A Two-Helix Minibinder for a DUF4123 Domain

The target is a DUF4123 domain-containing protein from the bacterium Acidihalobacter, and the sequence shown may be only one domain of it. Proteins of this family are best known as helpers that load toxins onto the type VI secretion machinery. Every structure and binding effect described here is a computer prediction; nothing has been measured.

Target sequence: MSDPLADLERLASTHPADALLLIAPADHPLSRRLAASGIRPCADARRLLDHPPPRRYPLVLIAGSLETLSRTAGERLIAALRDIHADTLYCLVDADTWPAPDMAALGLRAVGVYPRAAGRLALYHFDLYDYKRTPDWLNARFWAHPERWDKTRW

What does the site offer? Its center is a small, greasy patch of target residues A100, P101, A104, A105 and L106. Around it lie charged residues, acidic (E75, D83, D102, D136) and basic (R71, R76, R82, R141), and at one edge the aromatic rings of Y131 and W137.

The starting binder has 66 residues and meets this site with two helices. In the model, Y7, V11, L15 and L18 of helix 1 pack on the greasy patch, N14 hydrogen-bonds to D102, and K21 forms a salt bridge with E75. From helix 2, F52 packs around L106 and Y131, Y41 packs on P52, I84 and H85, and T49 hydrogen-bonds to D83.

Starting binder: NEEEKKYYREVFINLIKLLPKHQEYYSELIKKSKDEEKKEYYIKAFKNTVKFYVKRLIETAEFLAQ

A model of the two together, with the target as the first chain:
């Protein structure tokens, strides 16, 4: 997993173009890669706070956009996407600007860290169905471990 | 382990900060919205955000109590 753009392009290829929302600058490398698939980016991430998408998407990808927002605006955007507009959300961001504990509080866990010339890029992920579903650790093996019952009243 | 607990203490503190910020934000938008569709959207966003952060707080507290 040495190239986040290739990973995200591969993920995008498993979805129809109309099932995907891309939030990225128009000149971002991810936007250029996905253009051949007919995916057009939402290049003004700030505007989505005032004019939210009219629908829910199976897949939402954010790249190069959180870095252009204030922390508060970025937190609000992630929360709105997580809560209303995404079944699955991936955020590709500078790890120093958006560190893992901050993203974990927002419900996103790091699933990839990629070195670059200055710092590290991190890929963060939220999946609504994982969040709402009984986690795999709540299968029959889990139900035999009473120390975990209190964590999982759903 | 102690490193995981330190990490989740930081997550817990971040959650405590986020909840009132988002509650205040959506409360103001609900008050100011004259468009019924936007108002309904902000009410939905408010309910979902509170539900999310409360669930995360409980889960994080359970981990830290182990």
């Amino acid at each position: 997993m040495s190239d986040p753009l290739a990973d995200l392009e591969r993920l995008a290829s498993t979805h129809p173009a109309d099932a995907l929302l891309l939030i990225a600058p128009a000149d971002h490398p991810l936007s250029r890669r996905l253009a051949a698939s007919g995916i057009r980016p939402c290049a003004d991430a700030r505007r989505l706070l005032d004019h939210p998408p009219p629908r829910r998407y199976p897949l939402v990808l954010i790249a190069g956009s959180l870095e252009t927002l204030s922390r508060t605006a970025g937190e609000r955007l992630i929360a709105a996407l997580r809560d209303i507009h995404a079944d699955t959300l991936y955020c590709l961001v500078d790890a120093d600007t958006w560190p893992a504990p901050d993203m974990a509080a927002l419900g996103l866990r790091a699933v990839g860290v990629y070195p670059r010339a200055a710092g590290r890029l991190a890929l963060y992920h939220f999946d609504l169905y994982d969040y709402k579903r009984t986690p795999d650790w709540l299968n029959a093996r889990f139900w035999a471990h009473p120390e975990r019952w209190d964590k999982t009243r759903w | 382990n102690e490193e995981e607990k330190k990490y989740y203490r930081e997550v817990f503190i971040n959650l405590i900060k986020l909840l009132p910020k988002h509650q205040e934000y959506y409360s103001e938008l609900i008050k100011k919205s004259k468009d019924e569709e936007k108002k309904e959207y902000y009410i939905k966003a408010f309910k979902n955000t509170v539900k999310f952060y409360v669930k995360r707080l409980i889960e994080t507290a359970e981990f830290l109590a182990q």

This design is the first running best. Each mutant below is built on the running best of its moment.

1. Would ordering Y25→R/E62→V give me a better binder than I have now? Prediction: no, a far worse one, so the running best stays. Y25, on helix 1, packs on target R76, while E62, on helix 2, has no steady target contact. The mutant has no reliable predicted pose, so its new contacts can't be read. One inference is that arginine at 25 puts positive charge beside the positive R76, though the two swaps aren't separated.

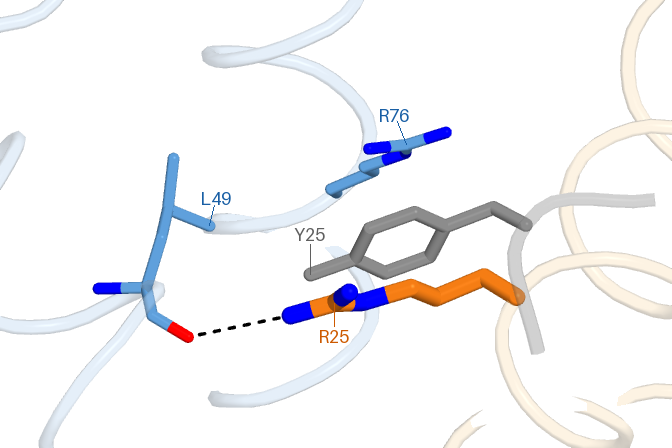
Close-up of Y25→R, with the old side chain in gray, the new one in orange, and target residues L49 and R76 in blue. Only one of the repeated predictions is pictured each time, with dashes for its possible hydrogen bonds; the text counts only contacts that most of the models share.

2. Does A45→M make this binder a weaker binder of the target? Prediction: yes, much weaker, and the swap is dropped. A45 sits on helix 2, where it only grazes target D83 and I84. M45 packs properly on I84, so the mutant gains a contact and still falls well behind. The likely reason is size: a long side chain may crowd a place that suits a small one.

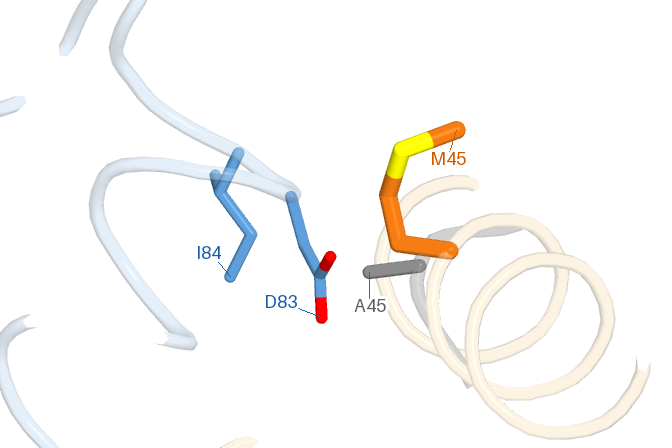
Close-up of A45→M near target residues D83 and I84, with the old binder laid onto the new pose.

3. Tell me whether the L19→H variant gains or loses affinity for the target. Prediction: it gains affinity, and H19 is carried forward. Can we see why? Not from the contacts. Position 19, on helix 1, has no steady target contact before or after. Elsewhere the model even loses the T49 hydrogen bond to D83, the packing of Y53 on R82, and a hydrogen bond from R56 to the backbone of A104. The gain remains unexplained.

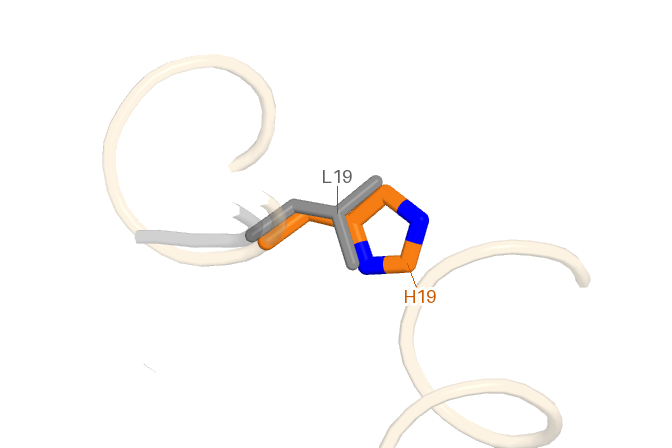
Close-up of L19→H, where no target residue is close enough to be drawn.

4. With N14→Q/K38→F, is binding to the target tightened or loosened? Prediction: loosened, and by a wide margin, so neither swap is kept. N14, on helix 1, hydrogen-bonds to D102 and to the backbone of P101. K38, on helix 2, hydrogen-bonds to the backbone of D50. The mutant's pose is too uncertain to show what replaces these. Phenylalanine can't make the side-chain hydrogen bond that lysine made, which may contribute, but the share of each swap is unknown.

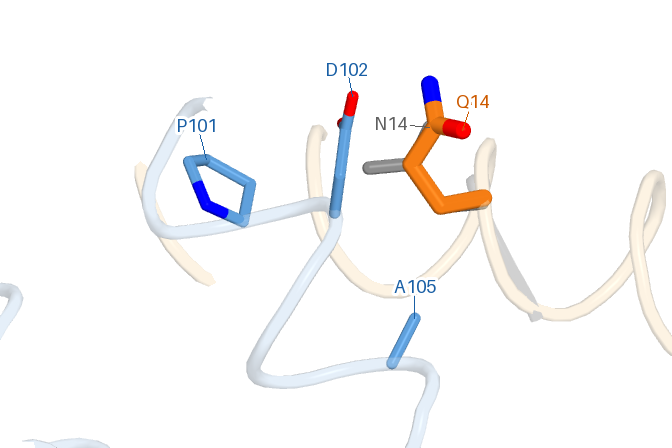
Close-up of N14→Q beside target residues P101, D102 and A105.

5. Would ordering K17→R/F46→L give me a better binder than I have now? Prediction: yes, a better binder, and both swaps join the running best. K17, on helix 1, has no steady contact, whereas R17 forms a salt bridge with target E75. F46, on helix 2, touches nothing on the target, and neither does L46. Nearby, K21 gains a hydrogen bond to T72 and H22 packs on R76, while N14 loses its bond to the backbone of P101. The new pairing of opposite charges plausibly helps, but the swaps are tested only together.

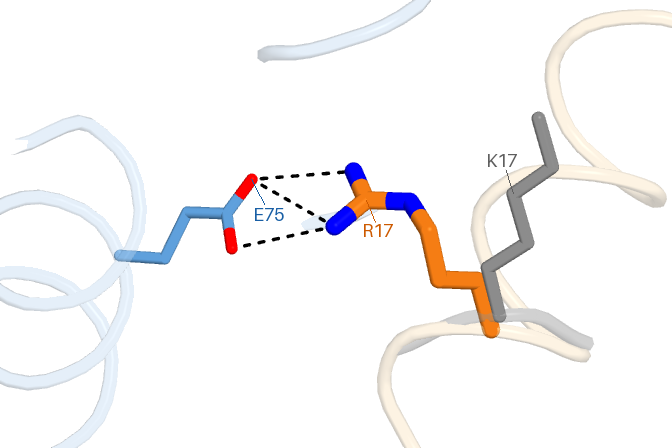
Close-up of K17→R and target residue E75.

6. Does Y7→F/E36→K/E37→K make this binder a weaker binder of the target? Prediction: no, binding is about unchanged, and the running best stays. Y7, on helix 1, packs on A100, P101 and W143; F7 keeps all of that and adds A104 and A144. Positions 36 and 37 have no steady target contact with either residue. E4 also picks up a hydrogen bond to the backbone of R141. Since Y7 makes no hydrogen bond here, its ring probably does the work, and phenylalanine keeps the ring.

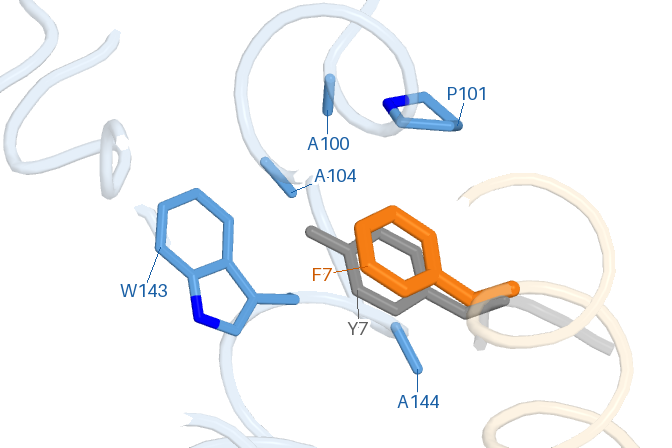
Close-up of Y7→F against target residues A100, P101, A104, W143 and A144.

7. Tell me whether the Y26→G/K51→R variant gains or loses affinity for the target. Prediction: it loses a great deal, and both swaps are left out. Y26, on helix 1, lightly touches R76 and A80, and G26 touches nothing. K51, on helix 2, grazes Y131, while R51 comes close to K132, a like charge. L18 loses its packing on A105, and K21 its contacts with T72. Glycine has no side chain and tends to loosen helices, which may explain much of the drop, though K51→R can't be cleared.

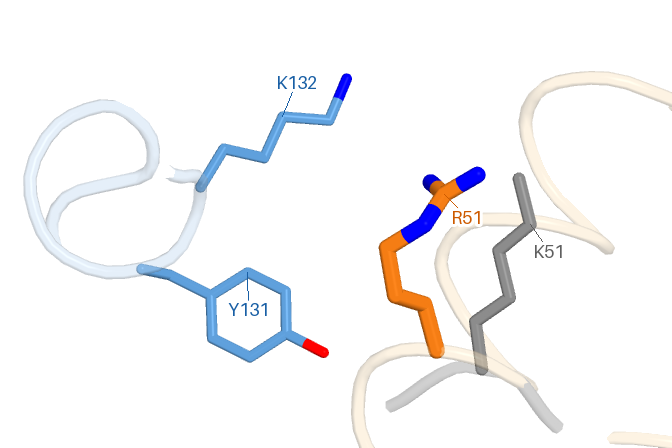
Close-up of K51→R near target residues Y131 and K132.

8. With K44→L, is binding to the target tightened or loosened? Prediction: seemingly neither, so the running best is unchanged. K44, on helix 2, brushes against target I84, and L44 does the same. The one change noted elsewhere is that R56 no longer packs on D136. A greasy side chain might be expected to suit I84 better, but the contact is as slight as before, which fits the flat result.

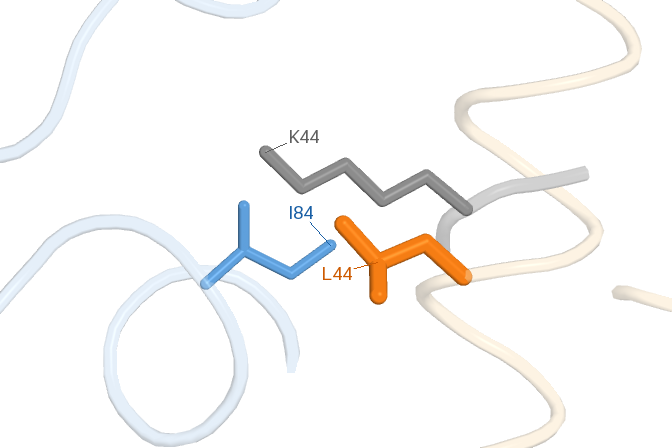
Close-up of K44→L beside target residue I84.

9. Would ordering E36→K give me a better binder than I have now? Prediction: no, an equivalent binder, and the swap isn't adopted. Position 36, on helix 2, has no steady target contact as glutamate or as lysine. Reversing its charge therefore seems to matter little, in line with the earlier mutant that carried the same swap in company.

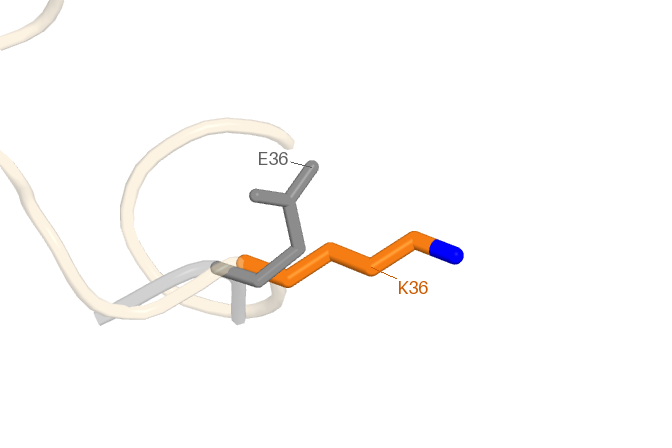
Close-up of E36→K, with no target residue near enough to be drawn.

10. Does R17→I/T49→Y/E59→F make this binder a weaker binder of the target? Prediction: yes, far weaker, and all the swaps are dropped. On helix 1, R17 holds its salt bridge with E75. On helix 2, T49 hydrogen-bonds to R82, and E59 packs on P135 while its backbone hydrogen-bonds to W137. The mutant gives no dependable pose to compare. Isoleucine has no charge to offer E75, a probable part of the loss, but the swaps can't be told apart.

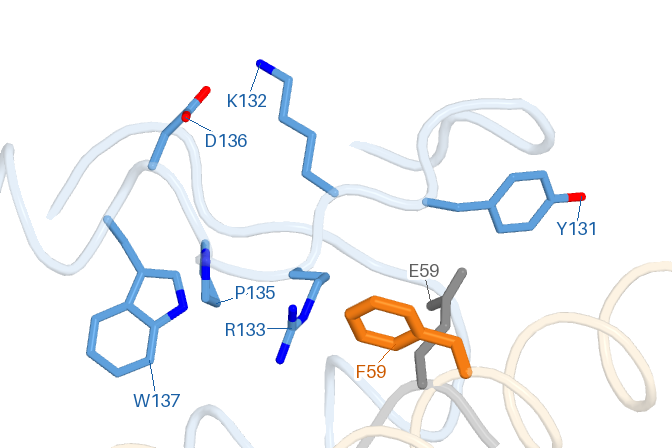
Close-up of E59→F among target residues Y131, K132, R133, P135, D136 and W137.

11. Tell me whether the I16→K/P20→K/R56→K variant gains or loses affinity for the target. Prediction: it gains affinity, and all these swaps are carried forward. Positions 16 and 20, on helix 1, have no steady target contact before or after. On helix 2, R56 packs on D136; K56 packs on both Y131 and D136 and forms a salt bridge with D136. That bridge is a plausible source of the gain, but the helix 1 swaps could also matter.

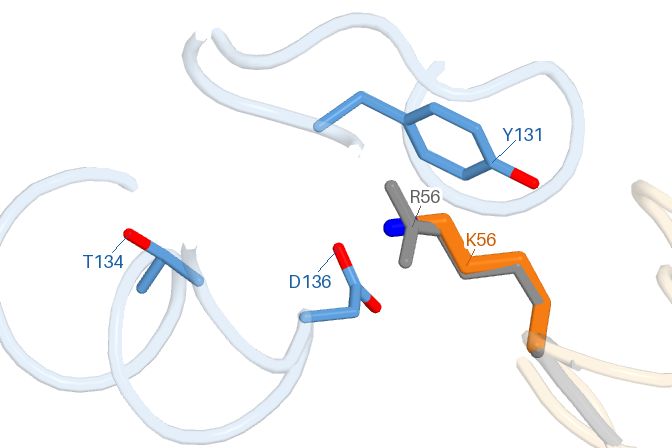
Close-up of R56→K with target residues Y131, T134 and D136.

12. With Y8→W/K38→L, is binding to the target tightened or loosened? Prediction: seemingly neither, and the running best stays. Y8, on helix 1, packs on W137 and A140 and hydrogen-bonds to the backbone of R141; W8 keeps no steady contact. On helix 2, K38 only grazes D50, while L38 packs on P52. Perhaps the new greasy contact offsets the lost ones, but the pair doesn't settle it.

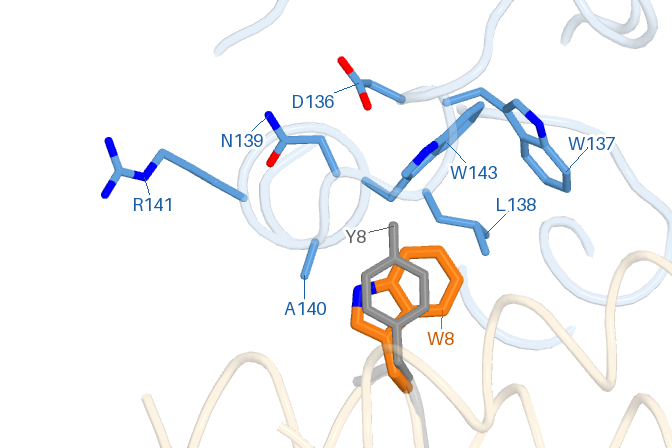
Close-up of Y8→W around target residues D136, W137, L138, N139, A140, R141 and W143.

13. Would ordering E4→Y/T60→V give me a better binder than I have now? Prediction: no, an equivalent binder, so neither swap is taken. E4, near the start of helix 1, lightly touches R141 and H145, and Y4 packs on P146 instead. T60, on helix 2, grazes D136, and V60 loses even that. N48 also gives up a hydrogen bond to the backbone of D83. One modest set of edge contacts seems to replace another.

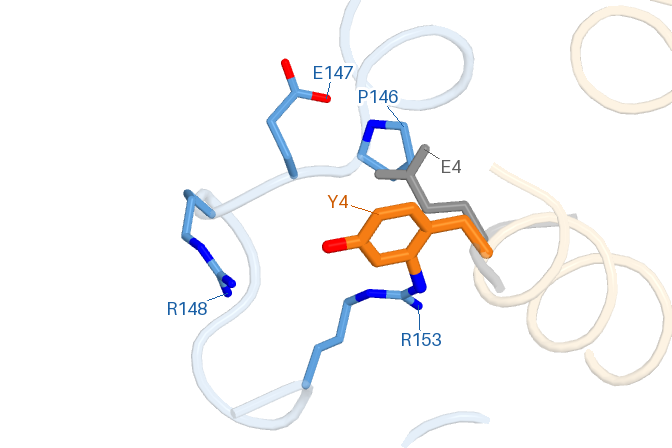
Close-up of E4→Y near target residues P146, E147, R148 and R153, with the old binder laid onto the new pose.

14. Does E59→I make this binder a weaker binder of the target? Prediction: no, binding is about unchanged, and E59 stays. On helix 2, E59 packs on P135 and hydrogen-bonds to the backbone of D136. I59 can't make that bond and packs on T134 instead. K56 also loses its packing on Y131, and F63 its packing on W137. Taken alone, this swap suggests that the glutamate's hydrogen bond is dispensable.

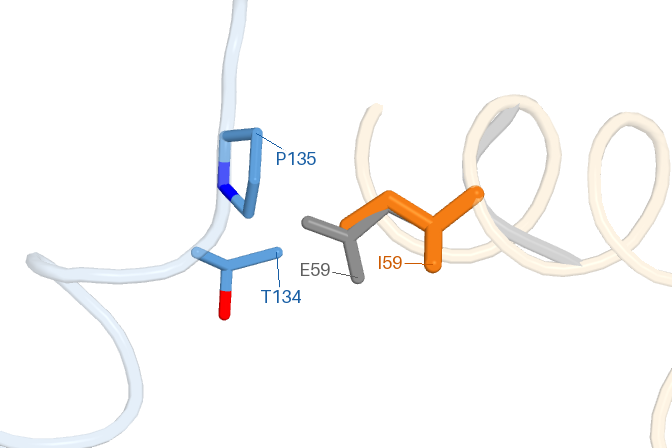
Close-up of E59→I by target residues T134 and P135, with the old binder laid onto the new pose.

15. Tell me whether the K38→F/Y53→F/E59→D variant gains or loses affinity for the target. Prediction: it loses affinity, and heavily, so the running best stays. All these positions lie on helix 2. F38 merely touches D50 and P52. Y53 packs on R82 and hydrogen-bonds to it, and F53 does neither. D59 still packs on P135 but drops the bond to the backbone of D136. T49 loses its hydrogen bonds to R82 and D83 as well. The missing hydroxyl at 53 may be central, though the swaps are not separated.

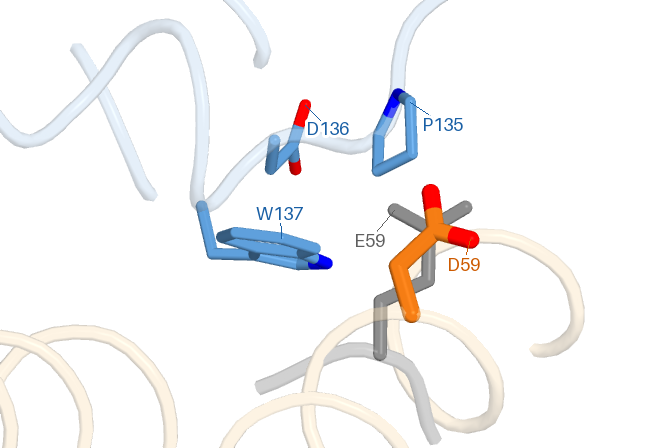
Close-up of E59→D with target residues P135, D136 and W137.

16. With Y7→F/T49→S, is binding to the target tightened or loosened? Prediction: seemingly neither, and no swap is adopted. F7 packs on A100, P101 and A104, where Y7 packs on P101 alone. On helix 2, T49 hydrogen-bonds to R82 and D83, while S49 only brushes D83. K55 gains a hydrogen bond to T134, but K56 loses its salt bridge with D136. Better ring packing may be paying for lost polar contacts.

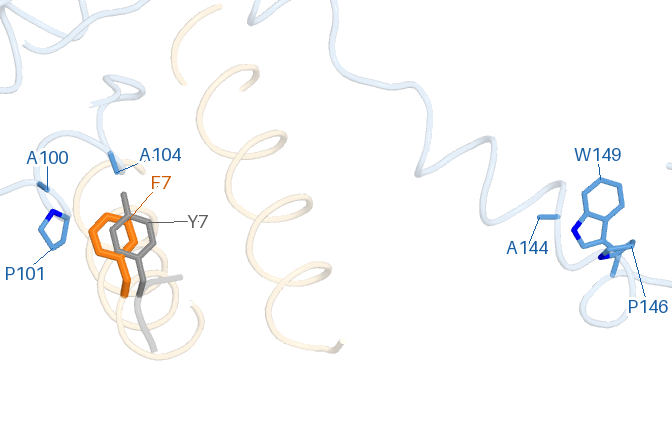
Close-up of Y7→F near target residues A100, P101, A104, A144, P146 and W149.

17. Would ordering K44→R/F52→Y/E59→Q give me a better binder than I have now? Prediction: no, an equivalent binder, and the running best stands. All three positions are on helix 2. F52 packs on R82, L106, G107 and Y131; Y52 keeps that packing and adds hydrogen bonds to the backbone of A105 and G107. R44 sits near the binder's own R/K56 position, a like charge, and Q59 keeps P135 but loses the bond to the backbone of D136. The gains and losses may simply cancel.

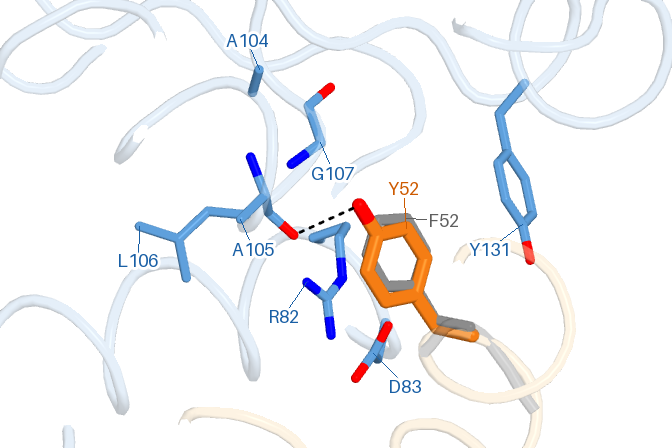
Close-up of F52→Y among target residues R82, D83, A104, A105, L106, G107 and Y131.

So which design is the overall best? It is the mutant from trial 11, which carries L19→H, K17→R/F46→L and I16→K/P20→K/R56→K. It is predicted to bind far better than the starting design, through a confidently modelled interface.

Final binder: NEEEKKYYREVFINLKRLHKKHQEYYSELIKKSKDEEKKEYYIKALKNTVKFYVKKLIETAEFLAQ

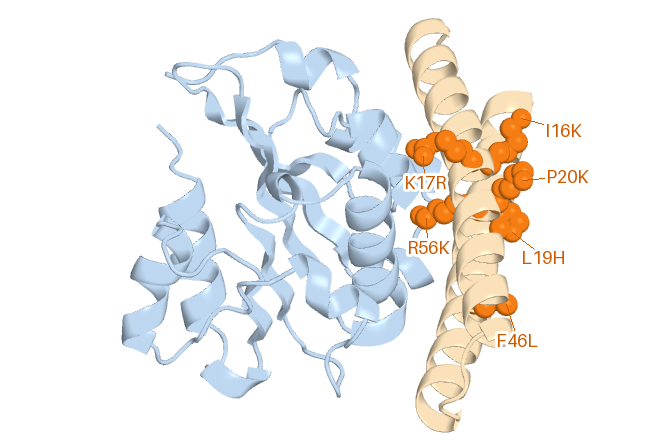
The whole final complex, with the target in pale blue, the binder in pale orange, and the side chains that differ from the start as orange spheres.

What does this target want from a binder? The predictions favor a greasy stripe on helix 1, with V11, L15 and L18 against P101, A104, A105 and L106, joined by F52 from helix 2. V11, L15 and L18 are never swapped, so their importance is inferred from contacts alone. At 7 and 52 an aromatic ring is what counts: tyrosine and phenylalanine come out alike at both, although always in company with other swaps.

Around that stripe, the predictions favor positive side chains facing the target's acids: R17 and K21 toward E75, and K56 toward D136. The swaps that bring in R17 and K56 arrive with others, so their credit is shared. N14, facing D102, and Y53, facing R82, look worth keeping, since the mutants that change them fall far behind, again in mixed company.

What should be avoided? The clearest warning is bulk at 45, where methionine alone costs a lot. Glycine at 26, arginine at 25 and phenylalanine at 38 appear only in mutants that do much worse, so they are suspects rather than proven faults. Positions 36 and 44 tolerate change, and 59 accepts isoleucine by itself. Finally, contacts aren't the whole story: L19→H helps without touching the target, and A45→M hurts while gaining a contact.